Mutating a Minibinder Against a Transposase, One Trial at a Time

The most distinctive feature of this site is a phenylalanine on a strand of the target, a transposase for an insertion sequence element. Around it lie a neighboring strand, a helix and a positively charged loop. The binder is a small single-chain protein of 79 residues. Structures and outcomes alike were computed by a predictive model; no assay measured any of them.

Target sequence: MEYKSTRHAKYLCNYHFVWIPKYRRKVLTGEIAEYTKEVLRTIAEELGCEVLALEVMPDHIHLFVNCPPRYAPSYLANYFKGKSARLILKKFPELKKATNGKLWTRSYFVSTSGNISSETIKKYIEEQWVKEGEED
Starting binder: EDEEEETLDFFVEVFKSFPPDIPSALVFDANEFSSALLRRFLEEFARDVRGARLTIYRRGDRVTIKRNGGGVIDVDVNR

In silico complex, binder last:
């Protein structure tokens, strides 16, 4: 009981995921970007996760979530990517050509943090727009 | 090939720009890349993150590079 007020890292599973469309295609723009955000937020709710930050760039995604400790990071990555790919390709079938039928690469980046590091990660994600210098 | 290299270059930049004291990992499917490109990438990557604790391991086709900014948290994860 004492640990829940000062030691959140043990019971909070904050994950920052980064992944890209196949071939790093700049396809996540306009309606596709907005639907991608909607889908990822809905998947997070389904898993009982809270979205702490979400940025959909034209060629990559940053997703920062607080999730139940029972989920391994590899499970979460595969669930978010797999389900979102099915939903997005169903709504925008033209993406199948651009990505050869697979919306995402199989690769991803993941980091874990406690509450202390969460602001650092949110700032890192926000700064991605500044670093890219491009907005589509 | 250029697209494969661009995928690896992107994740290198994410890993290098991310705060090194926060535990992180890159997870790759070896089948998405030529063996020569992946080997060159792993060799160059290990050289470039000097001073960081890295664990590089493979399970089947999945290659993982962990950076252990927190160290202790990752000692009991599967390799």
């Amino acid at each position: 009981m004492e640990y829940k007020s000062t030691r959140h890292a043990k019971y909070l599973c904050n994950y920052h995921f980064v992944w890209i469309p196949k071939y790093r295609r700049k396809v996540l723009t306009g309606e596709i970007a907005e639907y991608t955000k909607e889908v990822l937020r809905t998947i997070a709710e389904e898993l009982g996760c809270e979205v702490l930050a979400l940025e959909v760039m034209p060629d990559h995604i940053h997703l920062f979530v607080n999730c139940p400790p029972r989920y391994a990071p590899s499970y979460l990555a595969n669930y978010f990517k797999g389900k979102s790919a099915r939903l997005i390709l169903k709504k925008f079938p033209e993406l199948k050509k651009a990505t050869n039928g697979k919306l995402w690469t199989r690769s991803y980046f993941v980091s874990t943090s406690g509450n202390i590091s969460s602001e650092t990660i949110k700032k890192y994600i926000e700064e991605q727009w500044v670093k890219e210098g491009e907005e589509d | 090939e250029d697209e494969e290299e661009e995928t690896l270059d992107f994740f290198v930049e994410v890993f290098k720009s991310f705060p090194p004291d926060i535990p992180s990992a890159l997870v790759f499917d070896a089948n998405e890349f030529s063996s020569a490109l992946l080997r060159r990438f792993l060799e160059e990557f290990a050289r470039d993150v000097r001073g960081a604790r890295l664990t590089i391991y493979r399970r089947g086709d999945r290659v993982t590079i962990k950076r252990n900014g927190g160290g202790v948290i990752d000692v009991d994860v599967n390799r």

That phenylalanine is the target's Phe109. In the starting model, Phe11, Val14 and Phe15 on the binder's first helix rested against it, as did Phe18, Ser24 and Leu26. The binder's first strand ran alongside the target's, with backbone hydrogen bonds from Ala25 to Val110 and from Val27 to Tyr108. At the charged loop, the binder's Asp29 paired with Arg106 and its Glu32 with Lys22. Each trial below applied its mutations to the baseline, meaning the best design so far.

Trial 1. It would seem that Phe18Leu, Ile22Arg, Ala25Leu and Phe28Ile together left predicted affinity for the target lower, so the baseline stayed. Phe18, in the loop after helix 1, had touched His16, Phe109, Ser111, Ile121 and Tyr124 on the target; Leu18 kept only Phe109. Arg22 lost Ile22's contacts with Ser117, Thr120 and Ile121. On the strand, Leu25 kept its backbone bond to Val110, while Ile28 only grazed Ser107. The binder also shifted on the target. A likely factor is that charged Arg22 replaced a greasy side chain, though four mutations came together.

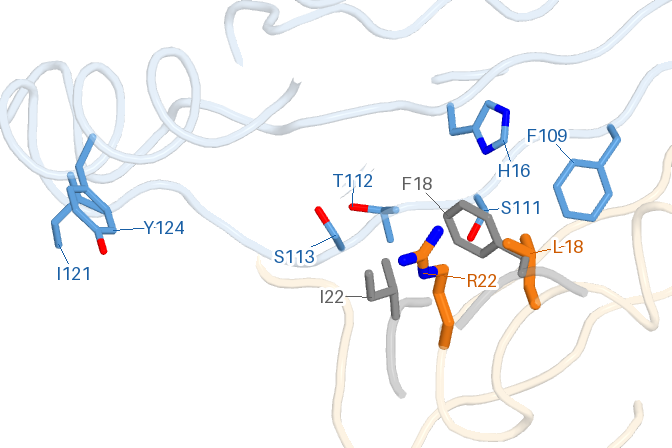
Close-up of Phe18Leu and Ile22Arg, with the old side chains in gray, the new ones in orange and target residues including Phe109, Ile121 and Tyr124 in blue. These views use one predicted model apiece and draw its polar contacts as dashes; some don't hold up in repeat predictions, and the text doesn't count them.

Trial 2. In comparison to the baseline, the binder carrying Glu6Asp, Phe11Leu and Leu26Ile showed a predicted loss of affinity for the target, and the baseline stayed. Phe11, on helix 1, had reached the target's Trp19, Ile20, Ser107, Tyr108 and Phe109; Leu11 held only Ser107 and Tyr108. Asp6 mostly lost Arg24, and Ile26 sat more loosely against Phe109. Leucine's smaller, non-aromatic side chain probably filled this pocket less well.

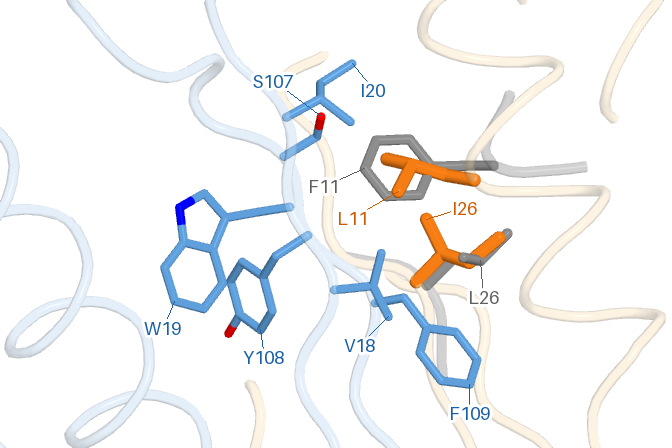
Close-up of Phe11Leu and Leu26Ile near the target's Trp19, Ile20, Tyr108 and Phe109.

Trial 3. Once the binder underwent Glu6Arg, Leu26Val and Glu32Arg, its complex with the target was predicted to form about as readily, and the baseline was kept. Arg6 gave up Arg24 and lightly met Tyr23, while Val26 still rested on Phe109. In the loop after the first strand, Glu32 had paired with Lys22 and hydrogen-bonded to Ser107 and the backbone of Arg106. Arg32 instead put a positive charge near Lys22 and Arg106. That should be unfavorable, and the contacts do not explain why the prediction held level.

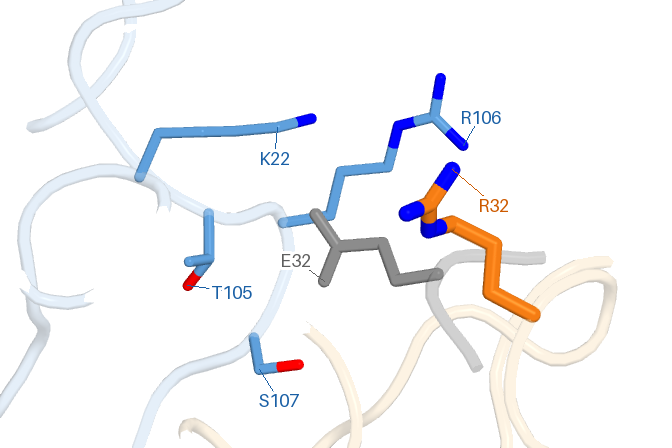
Close-up of Glu32Arg beside the target's Lys22, Thr105, Arg106 and Ser107.

Trial 4. It would seem that Phe10Met, Asp29Ser and Glu32Arg left predicted affinity for the target much lower; the baseline stayed. On helix 1, Met10 kept Ile20, Arg24 and His60 but lost the target's Val18. On the strand, Ser29 still touched Arg106 without the salt bridge Asp29 had made, and Arg32 lost the loop altogether. Removing negative charge opposite Lys22 and Arg106 may have contributed, but the trial cannot separate the three mutations.

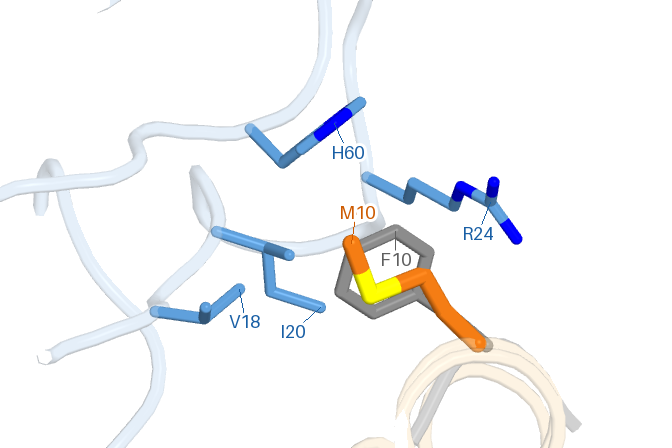
Close-up of Phe10Met among the target's Val18, Ile20, Arg24 and His60.

Trial 5. In comparison to the baseline, the binder carrying Val14Ile, Phe15Met and Glu32Ala showed a predicted loss of affinity for the target, so nothing was carried forward. The two helix mutations changed little: Ile14 still met Val18 and Phe109, and Met15 still met Phe109. Ala32, however, lost every contact Glu32 had made with Lys22, Thr105, Arg106 and Ser107. Alanine has no charge to offer Lys22, which probably mattered.

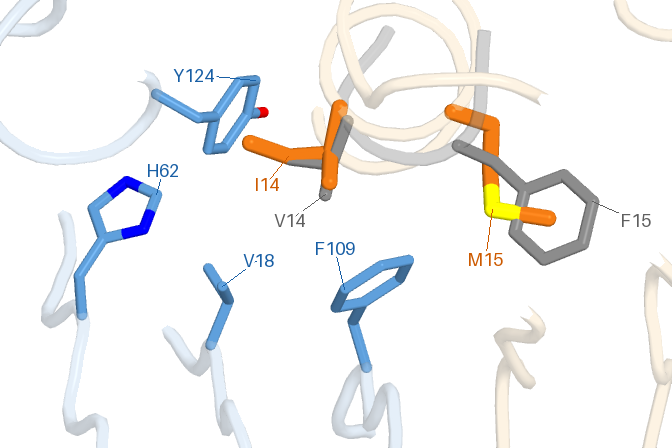
Close-up of Val14Ile and Phe15Met near the target's Val18, His62, Phe109 and Tyr124.

Trial 6. Once the binder underwent Glu6Ser, Phe18Ser and Ser24Ala, its complex with the target was predicted to form more readily, and all three mutations entered the baseline. On helix 1, Ser6 hydrogen-bonded to Arg24 through both backbone and side chain, where Glu6 had only rested against it. Ser18 kept Phe109 but gave up His16, Ser111, Ile121 and Tyr124. Ala24, at the start of the strand, held both Phe109 and Ser111. Small, nonpolar alanine may suit Phe109 better than serine, though no mutation was tested alone.

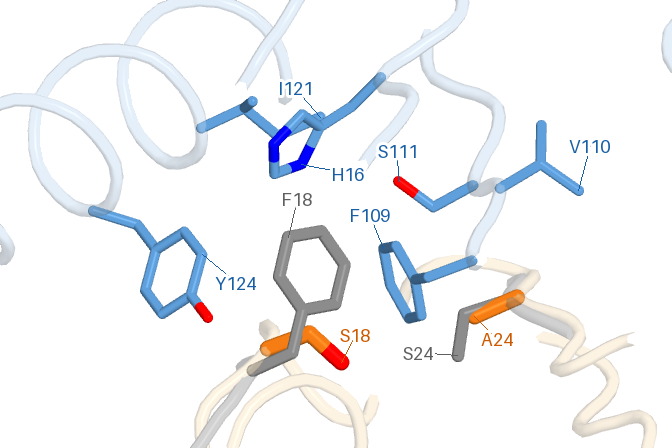
Close-up of Phe18Ser and Ser24Ala around the target's Phe109, Ser111, Ile121 and Tyr124.

Trial 7. It would seem that Phe10Asn, Phe11Leu and Val27Phe left predicted affinity for the target far lower, and the baseline stayed. Asn10 kept Arg24 but lost Val18, Ile20 and His60. Leu11 lost Trp19, Tyr108 and Phe109 while picking up Val18. On the strand, Phe27 kept its backbone bond to Tyr108 and added contact with Val110. Polar Asn10 was probably a poor match for greasy Val18 and Ile20.

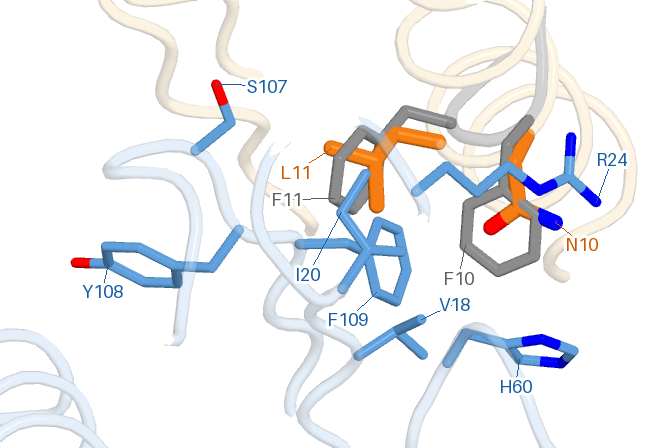
Close-up of Phe10Asn and Phe11Leu near the target's Val18, Ile20, His60 and Phe109.

Trial 8. In comparison to the baseline, the binder carrying Val49Ala, Lys66Ala and Ile73Leu showed about the same predicted affinity for the target, and the baseline was retained. Positions 49, on helix 2, and 66, on strand 3, met nothing on the target before or after. Leu73, in a loop near the chain's end, newly reached Tyr15, Pro73, Val110, Ser111 and Thr112. The contacts do not show why this brought no predicted gain.

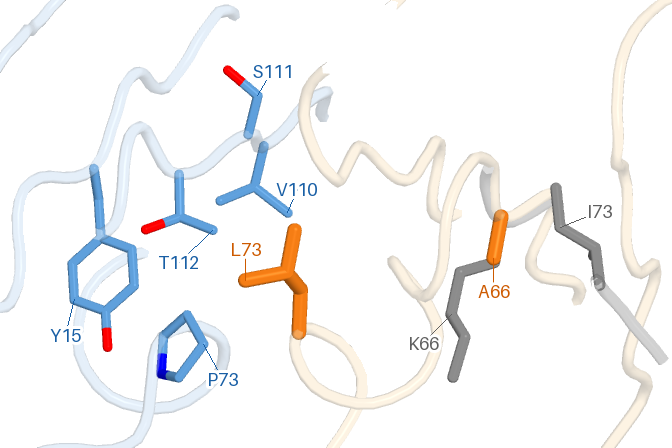
Close-up of Ile73Leu and Lys66Ala, with the old binder laid onto the new pose, near the target's Tyr15, Pro73, Val110 and Thr112.

Trial 9. Once the binder underwent Glu3Tyr, Phe11Ile, Ile22Asn and Phe28Gln, its complex with the target was predicted to form far less readily; the baseline stayed. Tyr3 kept Tyr23 but lost the salt bridge to Arg25. Ile11 lost all of Phe11's contacts. Asn22 hydrogen-bonded to the backbone of Thr112, and Gln28 to Ser107. The binder shifted, and Glu32 lost Arg106. The loss of aromatic Phe11 is a plausible contributor among four.

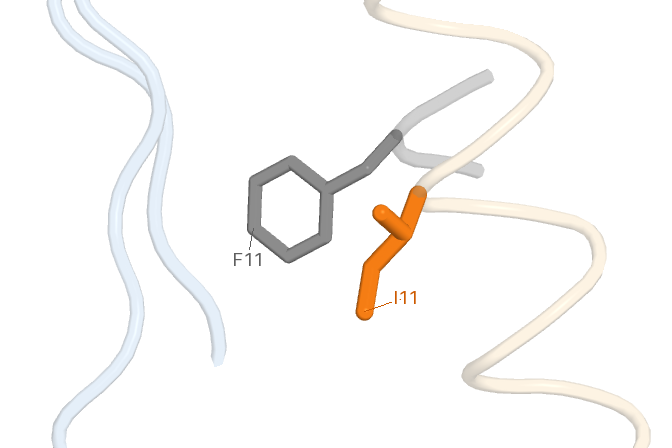
Close-up of Phe11Ile, with the old binder laid onto the new pose and no target residue close enough to be drawn.

Trial 10. It would seem that Thr7Val, Val14Thr, Leu26Val and Phe33Ser left predicted affinity for the target lower, so the baseline stayed. Val7 kept Ile20 and added Thr105, Thr14 kept Val18 and Phe109, and Val26 kept Phe109. Only Ser33, in the loop after the strand, lost a faint touch on Ser107. These small changes do not explain the result.

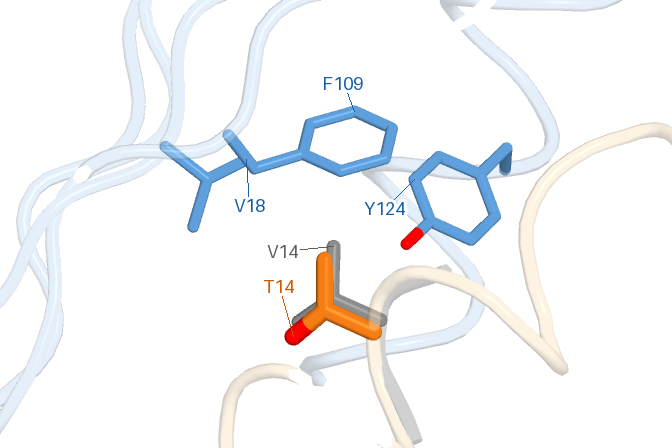
Close-up of Val14Thr beside the target's Val18, Phe109 and Tyr124.

Trial 11. In comparison to the baseline, the binder carrying Ala25Ser, Val27Lys and Glu32His showed a large predicted loss of affinity for the target, and the baseline stayed. Ser25 and Lys27 kept their backbone bonds to Val110 and Tyr108. His32 lost every contact of Glu32, and away from the mutations Ser6 lost its hydrogen bonds to Arg24. Histidine cannot supply the negative charge that faced Lys22, a probable part of the cost.

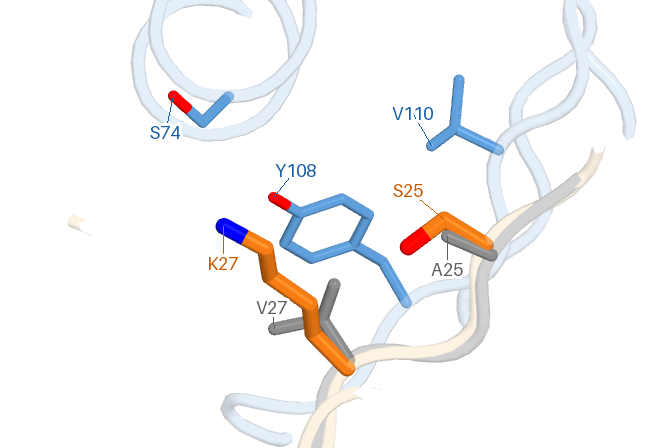
Close-up of Ala25Ser and Val27Lys near the target's Ser74, Tyr108 and Val110.

Trial 12. Once the binder underwent Ala24Val, Leu26Arg and Glu32His, its complex with the target was predicted to form less readily, and the baseline stayed. Val24 lost Phe109 and only brushed Ser111. Arg26 gave up Leu26's contact with Phe109 for a backbone bond to Val110, as the binder shifted. His32 kept just a faint touch on Ser107. A charged arginine was probably a poor replacement for leucine beside Phe109.

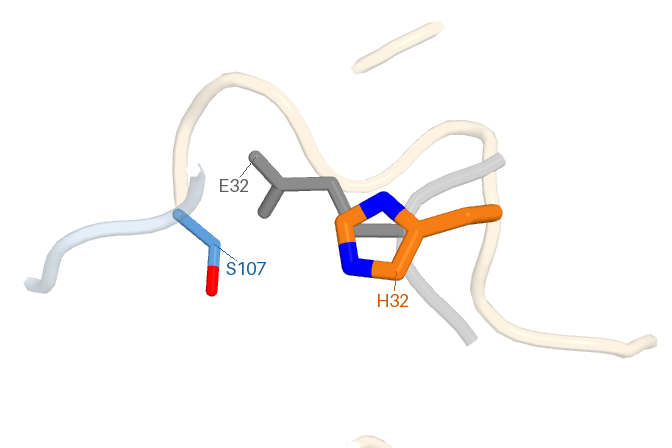
Close-up of Glu32His, with the old binder laid onto the new pose, near the target's Ser107.

Trial 13. It would seem that Glu13Arg, Arg62Trp, Ile73Leu and Asp76Gly left predicted affinity for the target higher, and all four joined the baseline. None of these positions had touched the target before. On helix 1, Arg13 met Trp129 and formed a salt bridge with Glu132; on strand 3, Trp62 rested on Arg106. Leu73 reached Val110 and Thr112, and Gly76 came near Ala72 and Ser74. Arginine's charge suits Glu132, which may have helped, but the four were not separated.

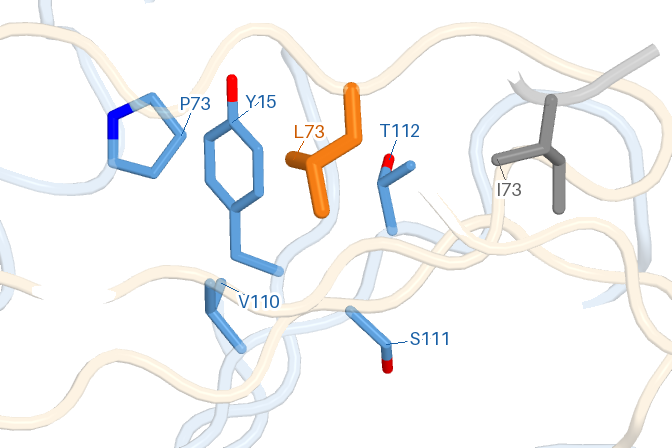
Close-up of Ile73Leu, with the old binder laid onto the new pose, near the target's Tyr15, Pro73, Val110 and Thr112.

Trial 14. In comparison to the baseline, the binder carrying Glu3Leu, Arg13Thr and Ile22Trp showed about the same predicted affinity for the target, so the baseline was kept. Leu3 held Tyr23 without the salt bridge to Arg25. Thr13 lost Glu132 and nearly all of Trp129. Trp22, in the loop before the strand, gained firm contact with Ser113, Ile116 and Tyr124. The large aromatic side chain may have offset losses elsewhere.

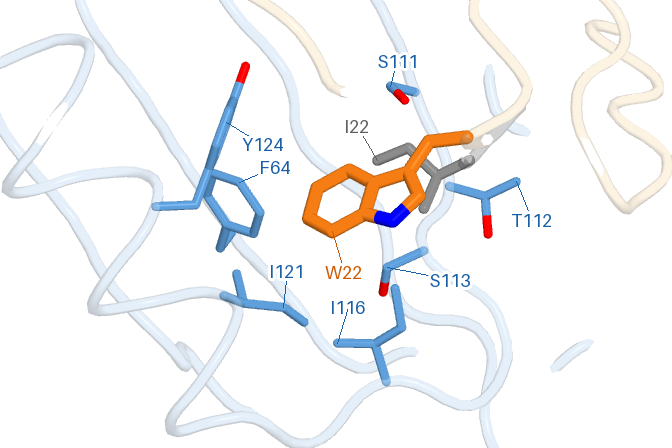
Close-up of Ile22Trp among the target's Phe64, Ser113, Ile116 and Tyr124.

Trial 15. Once the binder underwent Glu32Met, Val77Leu and Arg79Leu, its complex with the target was predicted to form less readily; the baseline stayed. Met32 kept only a faint touch on Ser107. Near the chain's end, Leu77 exchanged a backbone bond to Ser74 for contact with Pro73 and Val110, and Leu79 lost its backbone bond to Arg106. Uncharged methionine could not pair with Lys22, a likely contributor.

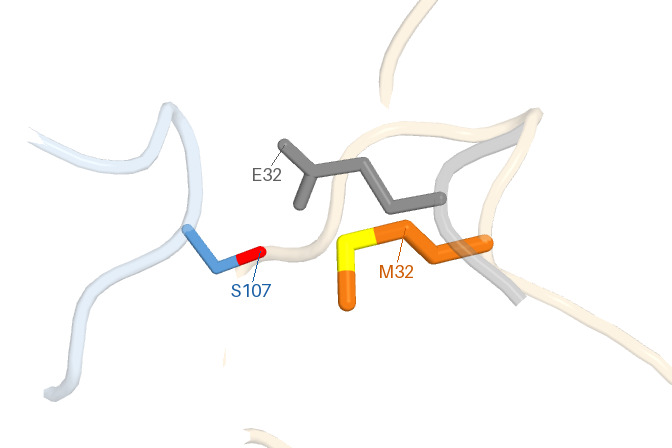
Close-up of Glu32Met, with the old binder laid onto the new pose, near the target's Ser107.

Trial 16. It would seem that Glu3Val, Ser17Asn and Arg47Asp left predicted affinity for the target higher, and all three entered the baseline. Val3, near the start of helix 1, kept Tyr23 but dropped the salt bridge to Arg25. At the helix's end, Asn17 traded Ser17's hydrogen bond to Tyr124 for light touches on Tyr124 and Gln128. Asp47, on helix 2, met nothing, as Arg47 had. Phe10 and Arg13 also lost Trp129, so the contacts do not account for the gain.

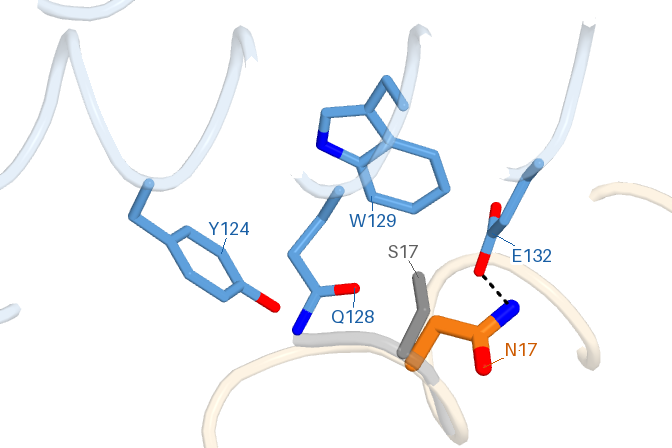
Close-up of Ser17Asn near the target's Tyr124, Gln128, Trp129 and Glu132.

Trial 17. In comparison to the baseline, the binder carrying Pro19Arg, Ala25Leu, Asp29Met and Glu32Leu showed a large predicted loss of affinity for the target, and the baseline stayed. The model could not place this variant reliably, so its new contacts cannot be read. In the baseline, Pro19 touched Tyr124, Ala25 bonded through its backbone to Val110, and Asp29 and Glu32 paired with Arg106 and Lys22. Losing both acids beside that positive loop probably hurt.

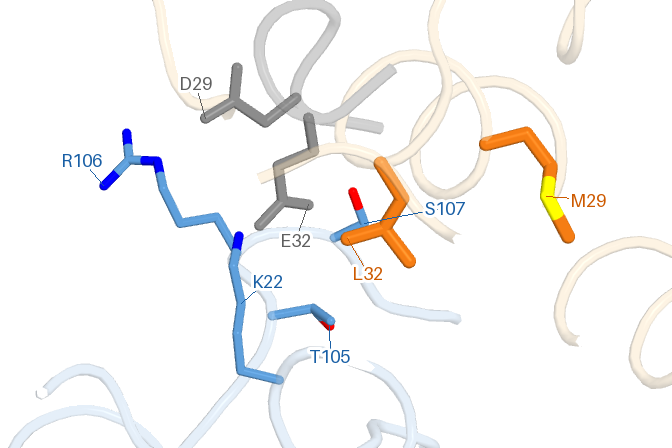
Close-up of Asp29Met and Glu32Leu, with the variant laid onto the earlier design's pose, near the target's Lys22, Thr105, Arg106 and Ser107.

Trial 18. Once the binder underwent Pro19Glu, Pro23Asp, Glu32Asp and Asn78Glu, its complex with the target was predicted to form far less readily, and the baseline stayed. Glu19 lost Tyr124. Asp23 kept its backbone bond to Thr112 but no other contact there. Asp32 still paired with Lys22 yet lost Thr105, Arg106 and Ser107, while Glu78 kept its hydrogen bond to Tyr108. Aspartate's shorter side chain probably could not reach everything glutamate had.

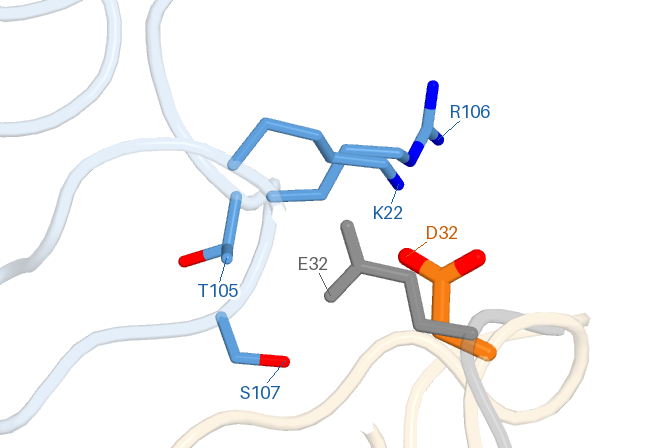
Close-up of Glu32Asp beside the target's Lys22, Thr105, Arg106 and Ser107.

The best design overall was the one from trial 16, predicted to bind far better than the starting binder.

Final binder: EDVEESTLDFFVRVFKNSPPDIPAALVFDANEFSSALLRRFLEEFADDVRGARLTIYRRGDWVTIKRNGGGVLDVGVNR

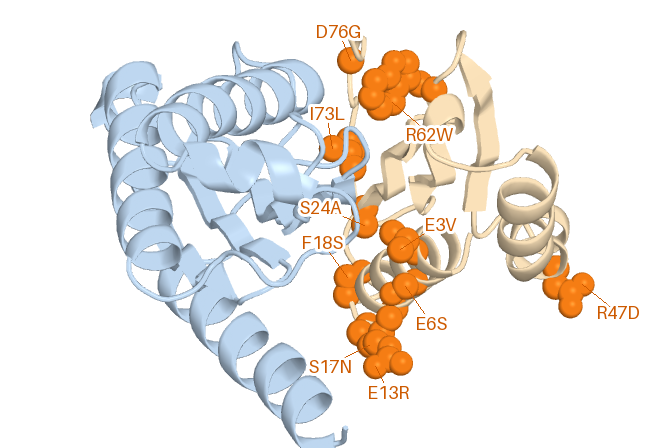
The whole final complex, with the target in pale blue, the binder in pale orange and the side chains that differ from the start as orange spheres.

What this target wants from a binder, as far as these predictions go, begins with a greasy helix face. They favored phenylalanine at 10 and 11, against Val18, Ile20 and the surroundings of Tyr108; every replacement tried there came in a losing set. Valine at 14 also outlasted its alternatives.

Along the strand, the predictions favored small alanine at 24 and 25, valine at 27 and, less firmly, leucine at 26, where valine once held level. Backbone bonds to Tyr108 and Val110 often survived in losing variants, so they were not sufficient by themselves.

Facing Lys22 and Arg106, acids were favored: aspartate at 29 and full-length glutamate at 32. Most replacements at 32 came with losses, but one set carrying arginine held level, so the preference is not absolute.

At the edges there was more freedom. Position 3 appeared to need no charge, since leucine held level and valine joined a gain. Serine at 6 and 18, arginine at 13 and tryptophan at 62 arrived in improving sets, but their separate worth is unknown; leucine at 73 brought no gain in one set and joined a gain in another. The predictions advise against polar or shrunken side chains in the greasy helix face, and against removing the acids beside the positive loop.